# Editing a minibinder for a mitochondrial translocase subunit

The target is a mitochondrial import inner membrane translocase subunit from Aconoidasida, or possibly one domain of it.

Target sequence: MSDTTAPQADLNTALNLLVLTMLNEQVKKVCFNKCFPSKFDDKLNKNEQICIAKCMDRMYEAHTILSQAVSEASKNITNSQQ

Its binding site is helical and largely hydrophobic, lined by residues such as Leu15, Met22, Leu66 and Val70. It also offers polar groups and two positive charges, Lys34 and Arg58.

The starting binder has 77 residues and three helices: NKVSPERIREAAEEAFEEAQKIAEKLIKALKGKGINPEEVAVKILAVYSAAIVGLFDDEEDAREASEILLEVIKEQL

Folding the sequences together gives this model.
């Protein structure tokens, strides 16, 4: 079995996929609870489809923005002065 | 009426604790495999931060929650 000489890159890729999976699970959980608070029918009406689409877009955008902001805050904690 | 800043701060502190628990487990499991523990913590915190922002319907509330989340993170770290 060949041992790849760049296991750090493979581990970072796997970590990013795990984090994306965690994000997708949170998006589904939050948006489903928000858009279907007490009842779930077999088919989605237009309002539910719009609610889901807006919720998902907002969360993915927030994740992008917050990832940058959290990374900046972490650098400040480790004495990253610019 | 909207969610108070106090309630947002409480939710942020709970999310931060959950993110720390998960990050510590991942860092321990990945110890010695060349993973940067700081990157793990940042990525998990971003997921839980986005989840909190997703709870709000109003754009201004979501923005305020984001600012409070960052303040809590700076205080906890």

Each design edits the best binder so far, called the incumbent. All structures and binding outcomes here are computed predictions, not measurements.

## 1. Lys33Leu + Glu39His

In the binder's first loop, Lys33 grazes target Gln8 and Leu11, while Glu39 on helix 2 has no steady contact. What does this pair of edits do to predicted affinity?

It raises it, and both edits carry forward. His39 hydrogen-bonds to target Ser74, and binder Leu30 settles against target Ala14 and Leu15. Leu33 has no steady partner, so any contribution from it may be indirect.

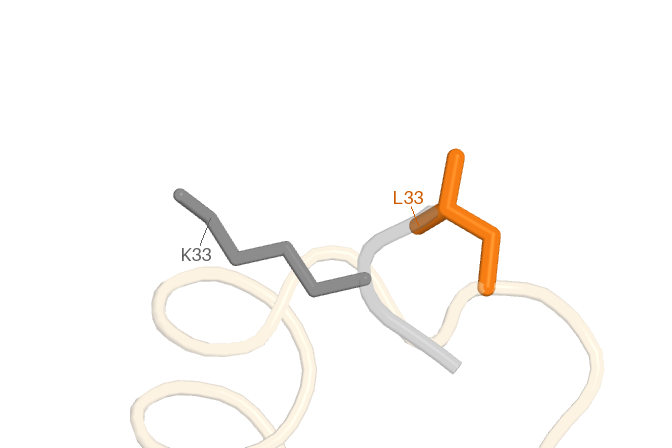
Lys33Leu, with the old side chain gray and the new orange; target residues, blue in close-ups, are too distant to appear here. These views use one predicted model apiece and draw its polar contacts as dashes; the discussion ignores those that don't recur across predictions.

## 2. His39Leu + Ala50Asp

On helix 2, His39 bonds to target Ser74 and Ala50 rests against target His63. Where does this design rank against the incumbent?

Far below it in predicted binding, with no reliable pose. Leucine cannot make histidine's hydrogen bond, and aspartate probably buries a charge where only a methyl group sat.

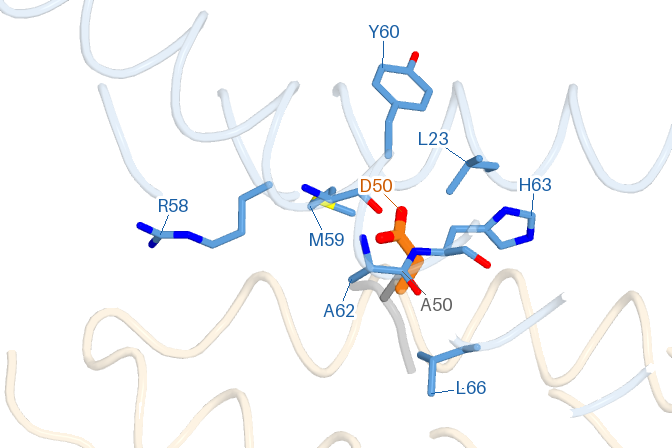
Ala50Asp overlaid on the incumbent's pose, near target Met59, Ala62, His63 and Leu66.

## 3. Leu26Val + Gly32Pro

Leu26 on helix 1 touches target Leu18, and loop residue Gly32 brushes target Leu11. Is this a neutral change?

No, it is predicted to be very detrimental, and the binder cannot be placed confidently. Valine has less reach than leucine, and proline may forbid a loop shape that glycine allows.

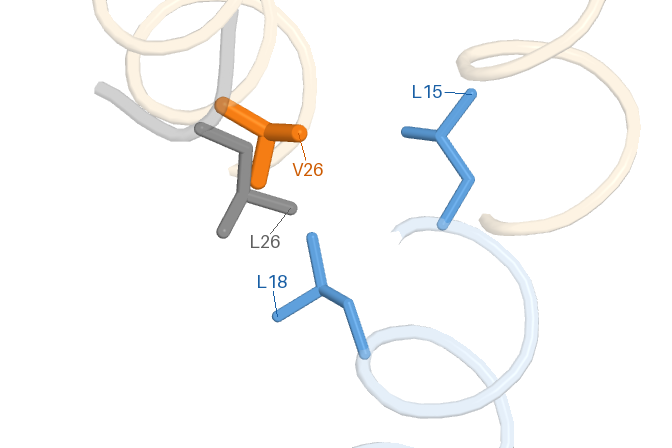
Leu26Val beside target Leu15 and Leu18.

## 4. Tyr48Lys + Phe56Gly

Tyr48 on helix 2 lies against target Gln26. In the second loop, Phe56's backbone hydrogen-bonds to target Lys34 and Arg58. What happens if both rings go?

Modelled binding gets much weaker. Lys48 finds no steady partner, Gly56 keeps only the Lys34 bond, and binder Asp57 loses its salt bridge. Lost packing and a floppier loop could both contribute.

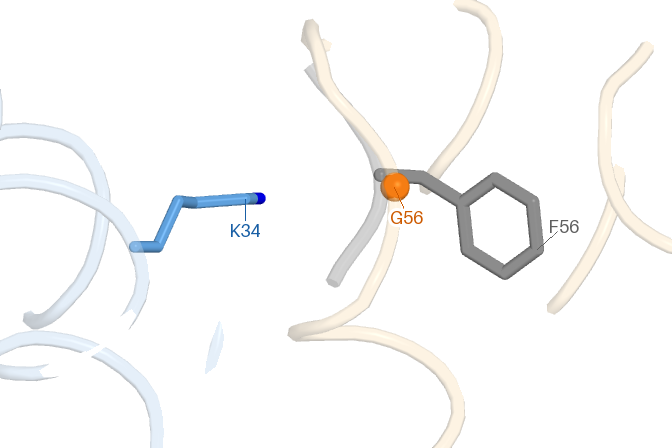
Phe56Gly beside target Lys34.

## 5. Ile35Leu + Lys43Ile + Asp57Lys

Loop residue Ile35 contacts target Leu11, Lys43 on helix 2 skims target Asn16 and Val19, and Asp57 bonds to target Lys34 and Arg58. True or false: this design outperforms the incumbent?

False: it is predicted to fall far short, with no dependable pose. One suspect is the charge reversal at 57, which puts lysine beside two positive target residues.

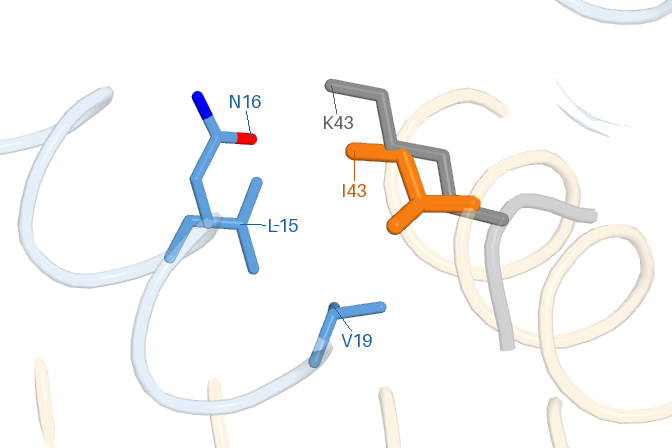
Lys43Ile overlaid on the incumbent's pose, with target Leu15, Asn16 and Val19.

## 6. Leu55Val + Phe56Val

Leu55 ends helix 2, lightly touching target Val30 and Lys34, while Phe56 bonds to target Lys34 and Arg58. Would two valines make a better binder?

No, a much worse one is predicted. Yet Val55 packs against target Val30 and Val56 keeps both backbone bonds, so the contacts explain little. Valine's branching close to the backbone may strain the helix end.

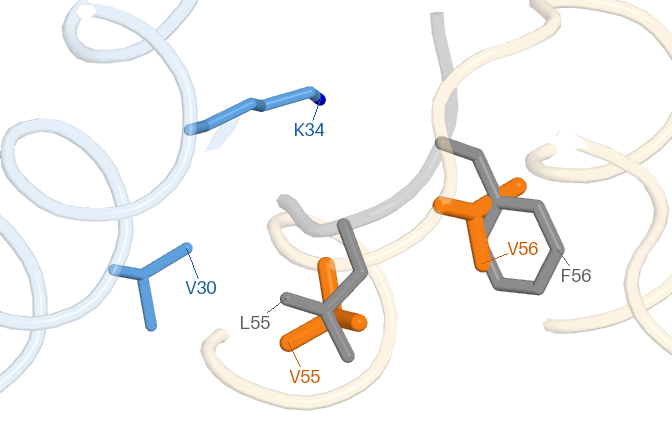
Leu55Val + Phe56Val with target Val30 and Lys34.

## 7. Gly32Ala + Leu70Phe

Gly32 only just reaches target Leu11, and Leu70 on helix 3 meets target Leu66. What does enlarging both do to affinity?

It sharply reduces predicted affinity and leaves the pose uncertain. The ring may crowd the interface, or the loop may need glycine, which would also fit design 3.

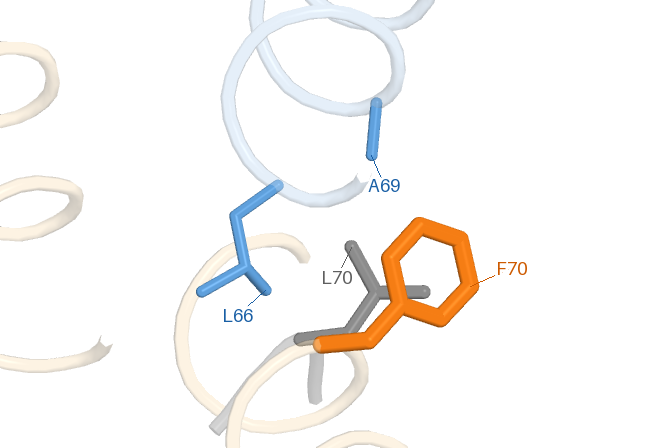
Leu70Phe near target Leu66 and Ala69.

## 8. Glu38Leu + Val42Leu

On helix 2, Glu38 has no lasting contact in the incumbent, and Val42 touches target Val70. How does a design with two leucines rank?

Above the incumbent in predicted binding, so it takes over. Leu38 reaches target Ile77 and Leu42 stays on target Val70. Nonpolar side chains plausibly cover this hydrophobic stretch better, though neither edit is tested alone.

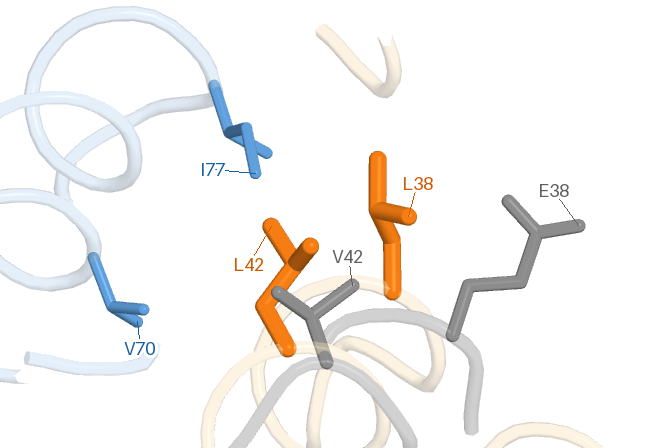
Glu38Leu + Val42Leu with target Val70 and Ile77.

## 9. Ala51Gln + Phe56Asp

Ala51 on helix 2 sits against target Gln26, and Phe56 holds target Lys34 and Arg58 through its backbone. Is going polar neutral for binding?

No, the prediction is far worse, with no trustworthy pose. Aspartate looks like a match for those positive charges, but the ring may be needed to shape the loop. Glutamine may also be too big for position 51.

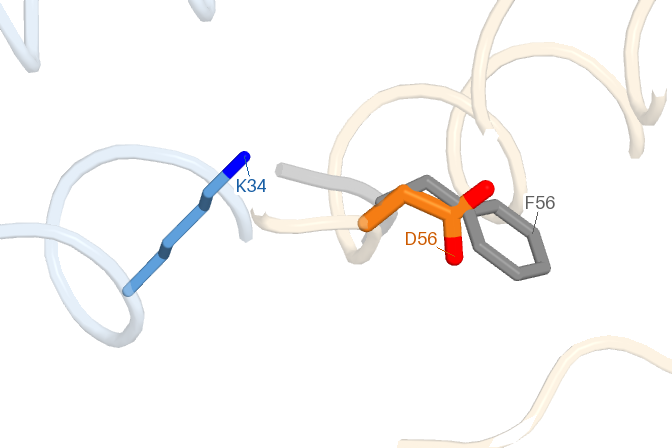
Phe56Asp beside target Lys34.

## 10. Lys43Ala + Glu59Val

Lys43 now hydrogen-bonds to target Asn16 and leans on target Val19. Glu59 on helix 3 forms a salt bridge with target Arg58. What happens without these two binder charges?

Predicted binding weakens. Ala43 and Val59 make only glancing contacts, so the two lost polar interactions are the likely cost.

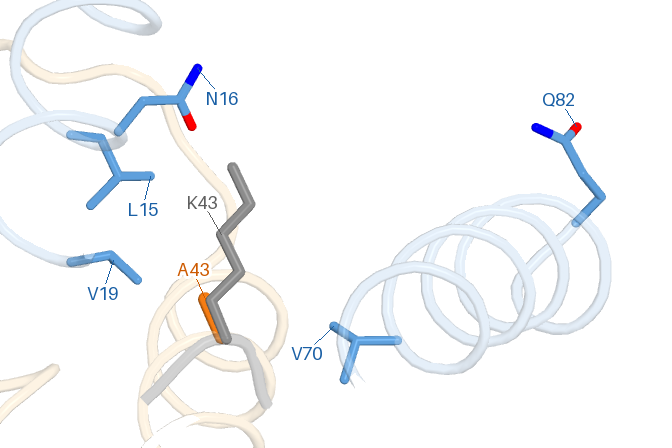
Lys43Ala with target Leu15, Asn16, Val19 and Val70.

## 11. Leu38Pro + Leu69Phe

Leu38 covers target Ile77, while Leu69 on helix 3 grazes target Leu66. True or false: this design beats the incumbent?

False, it is expected to bind far less well. Phe69 does pack against target Leu66, but Pro38 loses the Ile77 contact. Proline may also distort the start of helix 2.

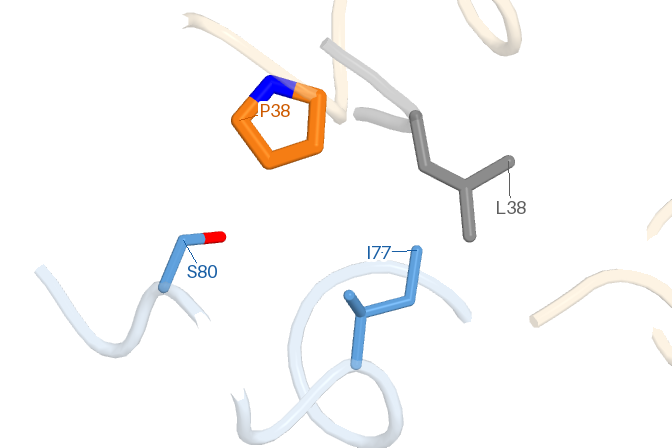
Leu38Pro near target Ile77 and Ser80.

## 12. Gly34Leu + Gly54Gln

Loop residue Gly34 has no steady partner, and Gly54 on helix 2 makes a backbone hydrogen bond to target Lys34. Would adding side chains give a better binder?

No, a roughly equivalent one is predicted, so the incumbent stays. Leu34 engages target Gln8, and Gln54 adds packing against target Val30, Cys55, Arg58 and Met59. Binder Ile35, Ala51 and Val53 lose contacts, perhaps cancelling the gains.

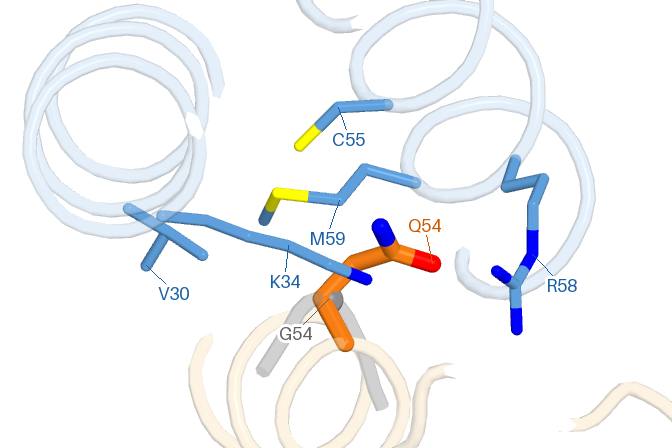
Gly54Gln among target Val30, Lys34, Cys55, Arg58 and Met59.

## 13. Gly34Arg + Ile44Asn + Tyr48Phe

Gly34 is still unengaged, while Ile44 and Tyr48 on helix 2 touch target Met22 and Gln26, respectively. What do these edits do to predicted affinity?

They raise it, making this the incumbent. Arg34 packs against target Gln8 and forms a backbone hydrogen bond with it. Asn44 retains target Met22, and Phe48 spans Met22 and Gln26. A better anchored loop and a less polar ring could both help, but the three edits cannot be separated.

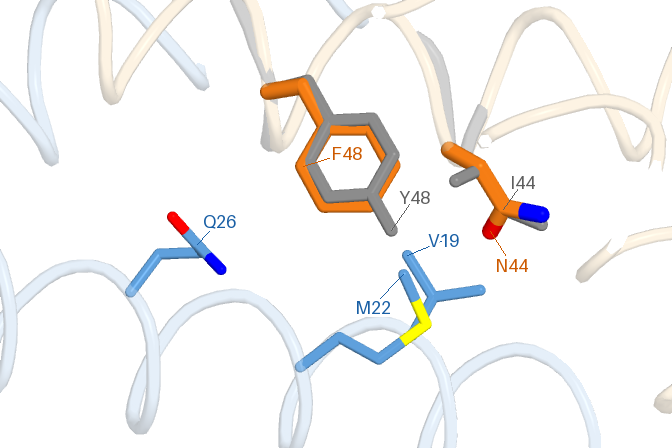
Ile44Asn + Tyr48Phe with target Val19, Met22 and Gln26.

## 14. Gln20Lys + Leu30Ala + Val53Ile

Gln20 on helix 1 has no stable contact. Loop residue Leu30 nestles among target Ala14, Leu15 and Leu18, and Val53 on helix 2 meets target Ala62. Where does this design rank?

Far below the incumbent in modelled binding. Ile53 adds target Arg58, but Lys20 and Ala30 hold nothing, and binder Gly32 and Leu33 lose contacts. This suggests that Leu30 anchors the loop.

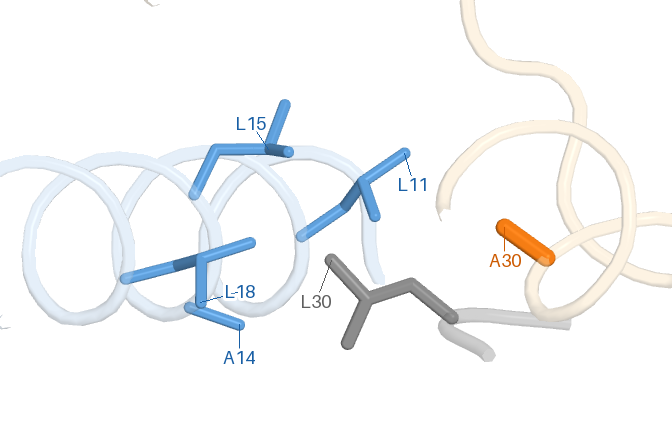
Leu30Ala facing target Leu11, Ala14, Leu15 and Leu18.

## 15. Arg34Pro + His39Glu + Lys43Arg

Arg34, His39 and Lys43 hydrogen-bond to target Gln8, Ser74 and Asn16, respectively. Is replacing all three neutral?

No, predicted binding suffers badly, and no convincing pose emerges. Proline has no backbone NH to donate, Glu39 made no steady contact in the starting binder, and arginine may not fit lysine's space. Any of these could matter.

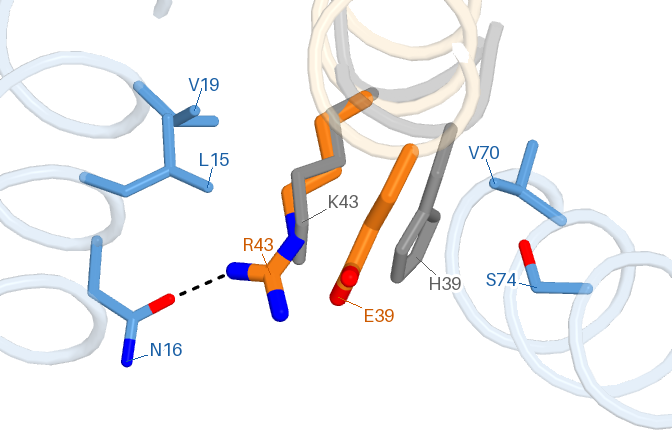
His39Glu + Lys43Arg with target Leu15, Asn16, Val19, Val70 and Ser74.

## 16. Ser49Asp + Leu55Lys

On helix 2, Ser49 brushes target Leu66, and Leu55 skims target Val30 and Lys34. What happens when both become charged?

Computed binding gets much weaker, and the binder's placement is unresolved. Both charges would sit near hydrophobic side chains, and binder Lys55 may also repel target Lys34.

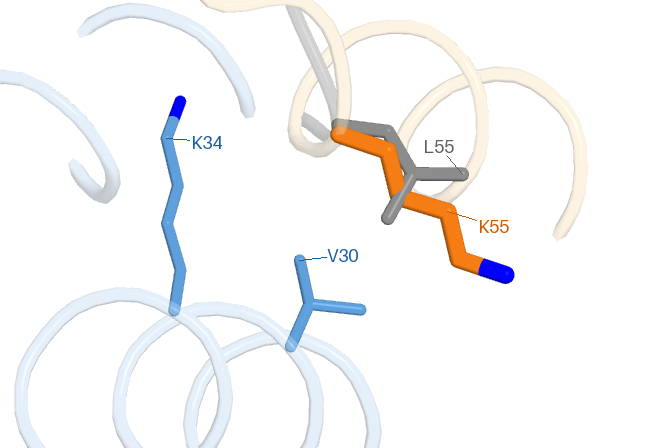
Leu55Lys near target Val30 and Lys34.

## 17. Leu33Lys + Arg34Lys

Leu33 now lies against target Leu11, Asn12 and Leu15, and Arg34 holds target Gln8. True or false: two lysines do better?

False, they are predicted to do far worse. The lysine at 33 has no steady contact, the one at 34 only grazes target Gln8, and binder Gly32 loses its bond to Gln8. The loop seems to lose its grip, probably in part because a charge suits the leucine patch poorly.

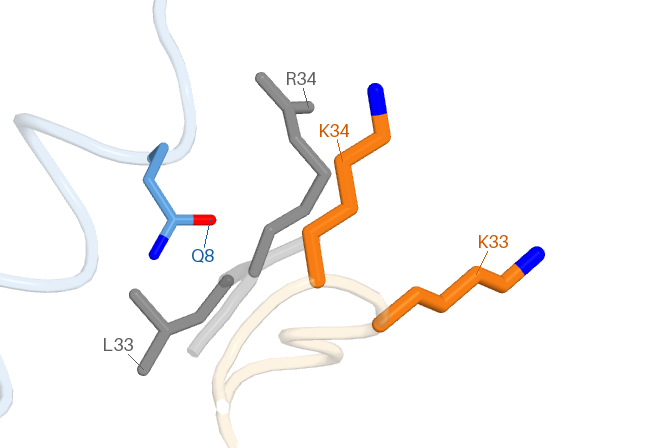
Leu33Lys + Arg34Lys near target Gln8.

## What this target wants

Design 13 is the overall best, with a confidently modelled interface and far better predicted binding than the start. It carries Lys33Leu + Gly34Arg + Glu38Leu + Glu39His + Val42Leu + Ile44Asn + Tyr48Phe.

Final sequence: NKVSPERIREAAEEAFEEAQKIAEKLIKALKGLRINPLHVALKNLAVFSAAIVGLFDDEEDAREASEILLEVIKEQL

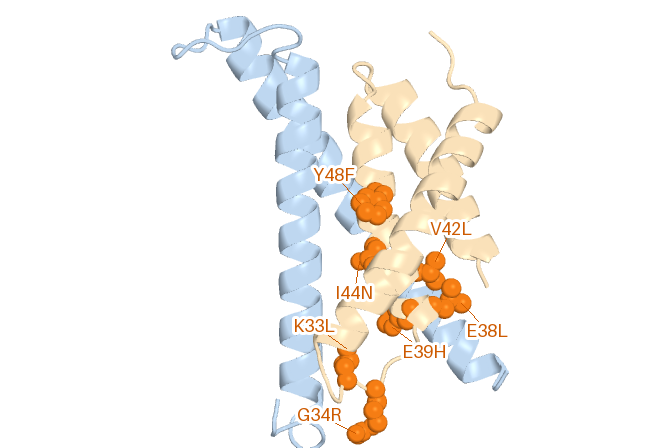
The final complex, with the target pale blue, the binder pale orange and side chains that differ from the start as orange spheres.

Because every design combines edits, preferences at single positions are inferences. The predictions favor broad hydrophobic coverage: binder leucines at 26, 30 and 33 around target Leu15, leucines at 38 and 42 against target Ile77 and Val70, and Val47 and an aromatic ring at 48 over target Met22 and Gln26. Binder Leu70, Ile73 and Leu77 extend that surface along helix 3.

They also favor a few well placed polar links: from binder Gly32 and Arg34 to target Gln8, His39 to target Ser74, Lys43 to target Asn16, and Phe56 and Asp57 to target Lys34 and Arg58. Several are backbone bonds, so loop shape probably matters, and keeping glycine at 32 and phenylalanine at 56 looks safest.

The predictions argue against charges at binder positions 33, 48, 49, 50 and 55, a positive residue at 57, shorter side chains at 26 and 30, and proline in or just after the first loop.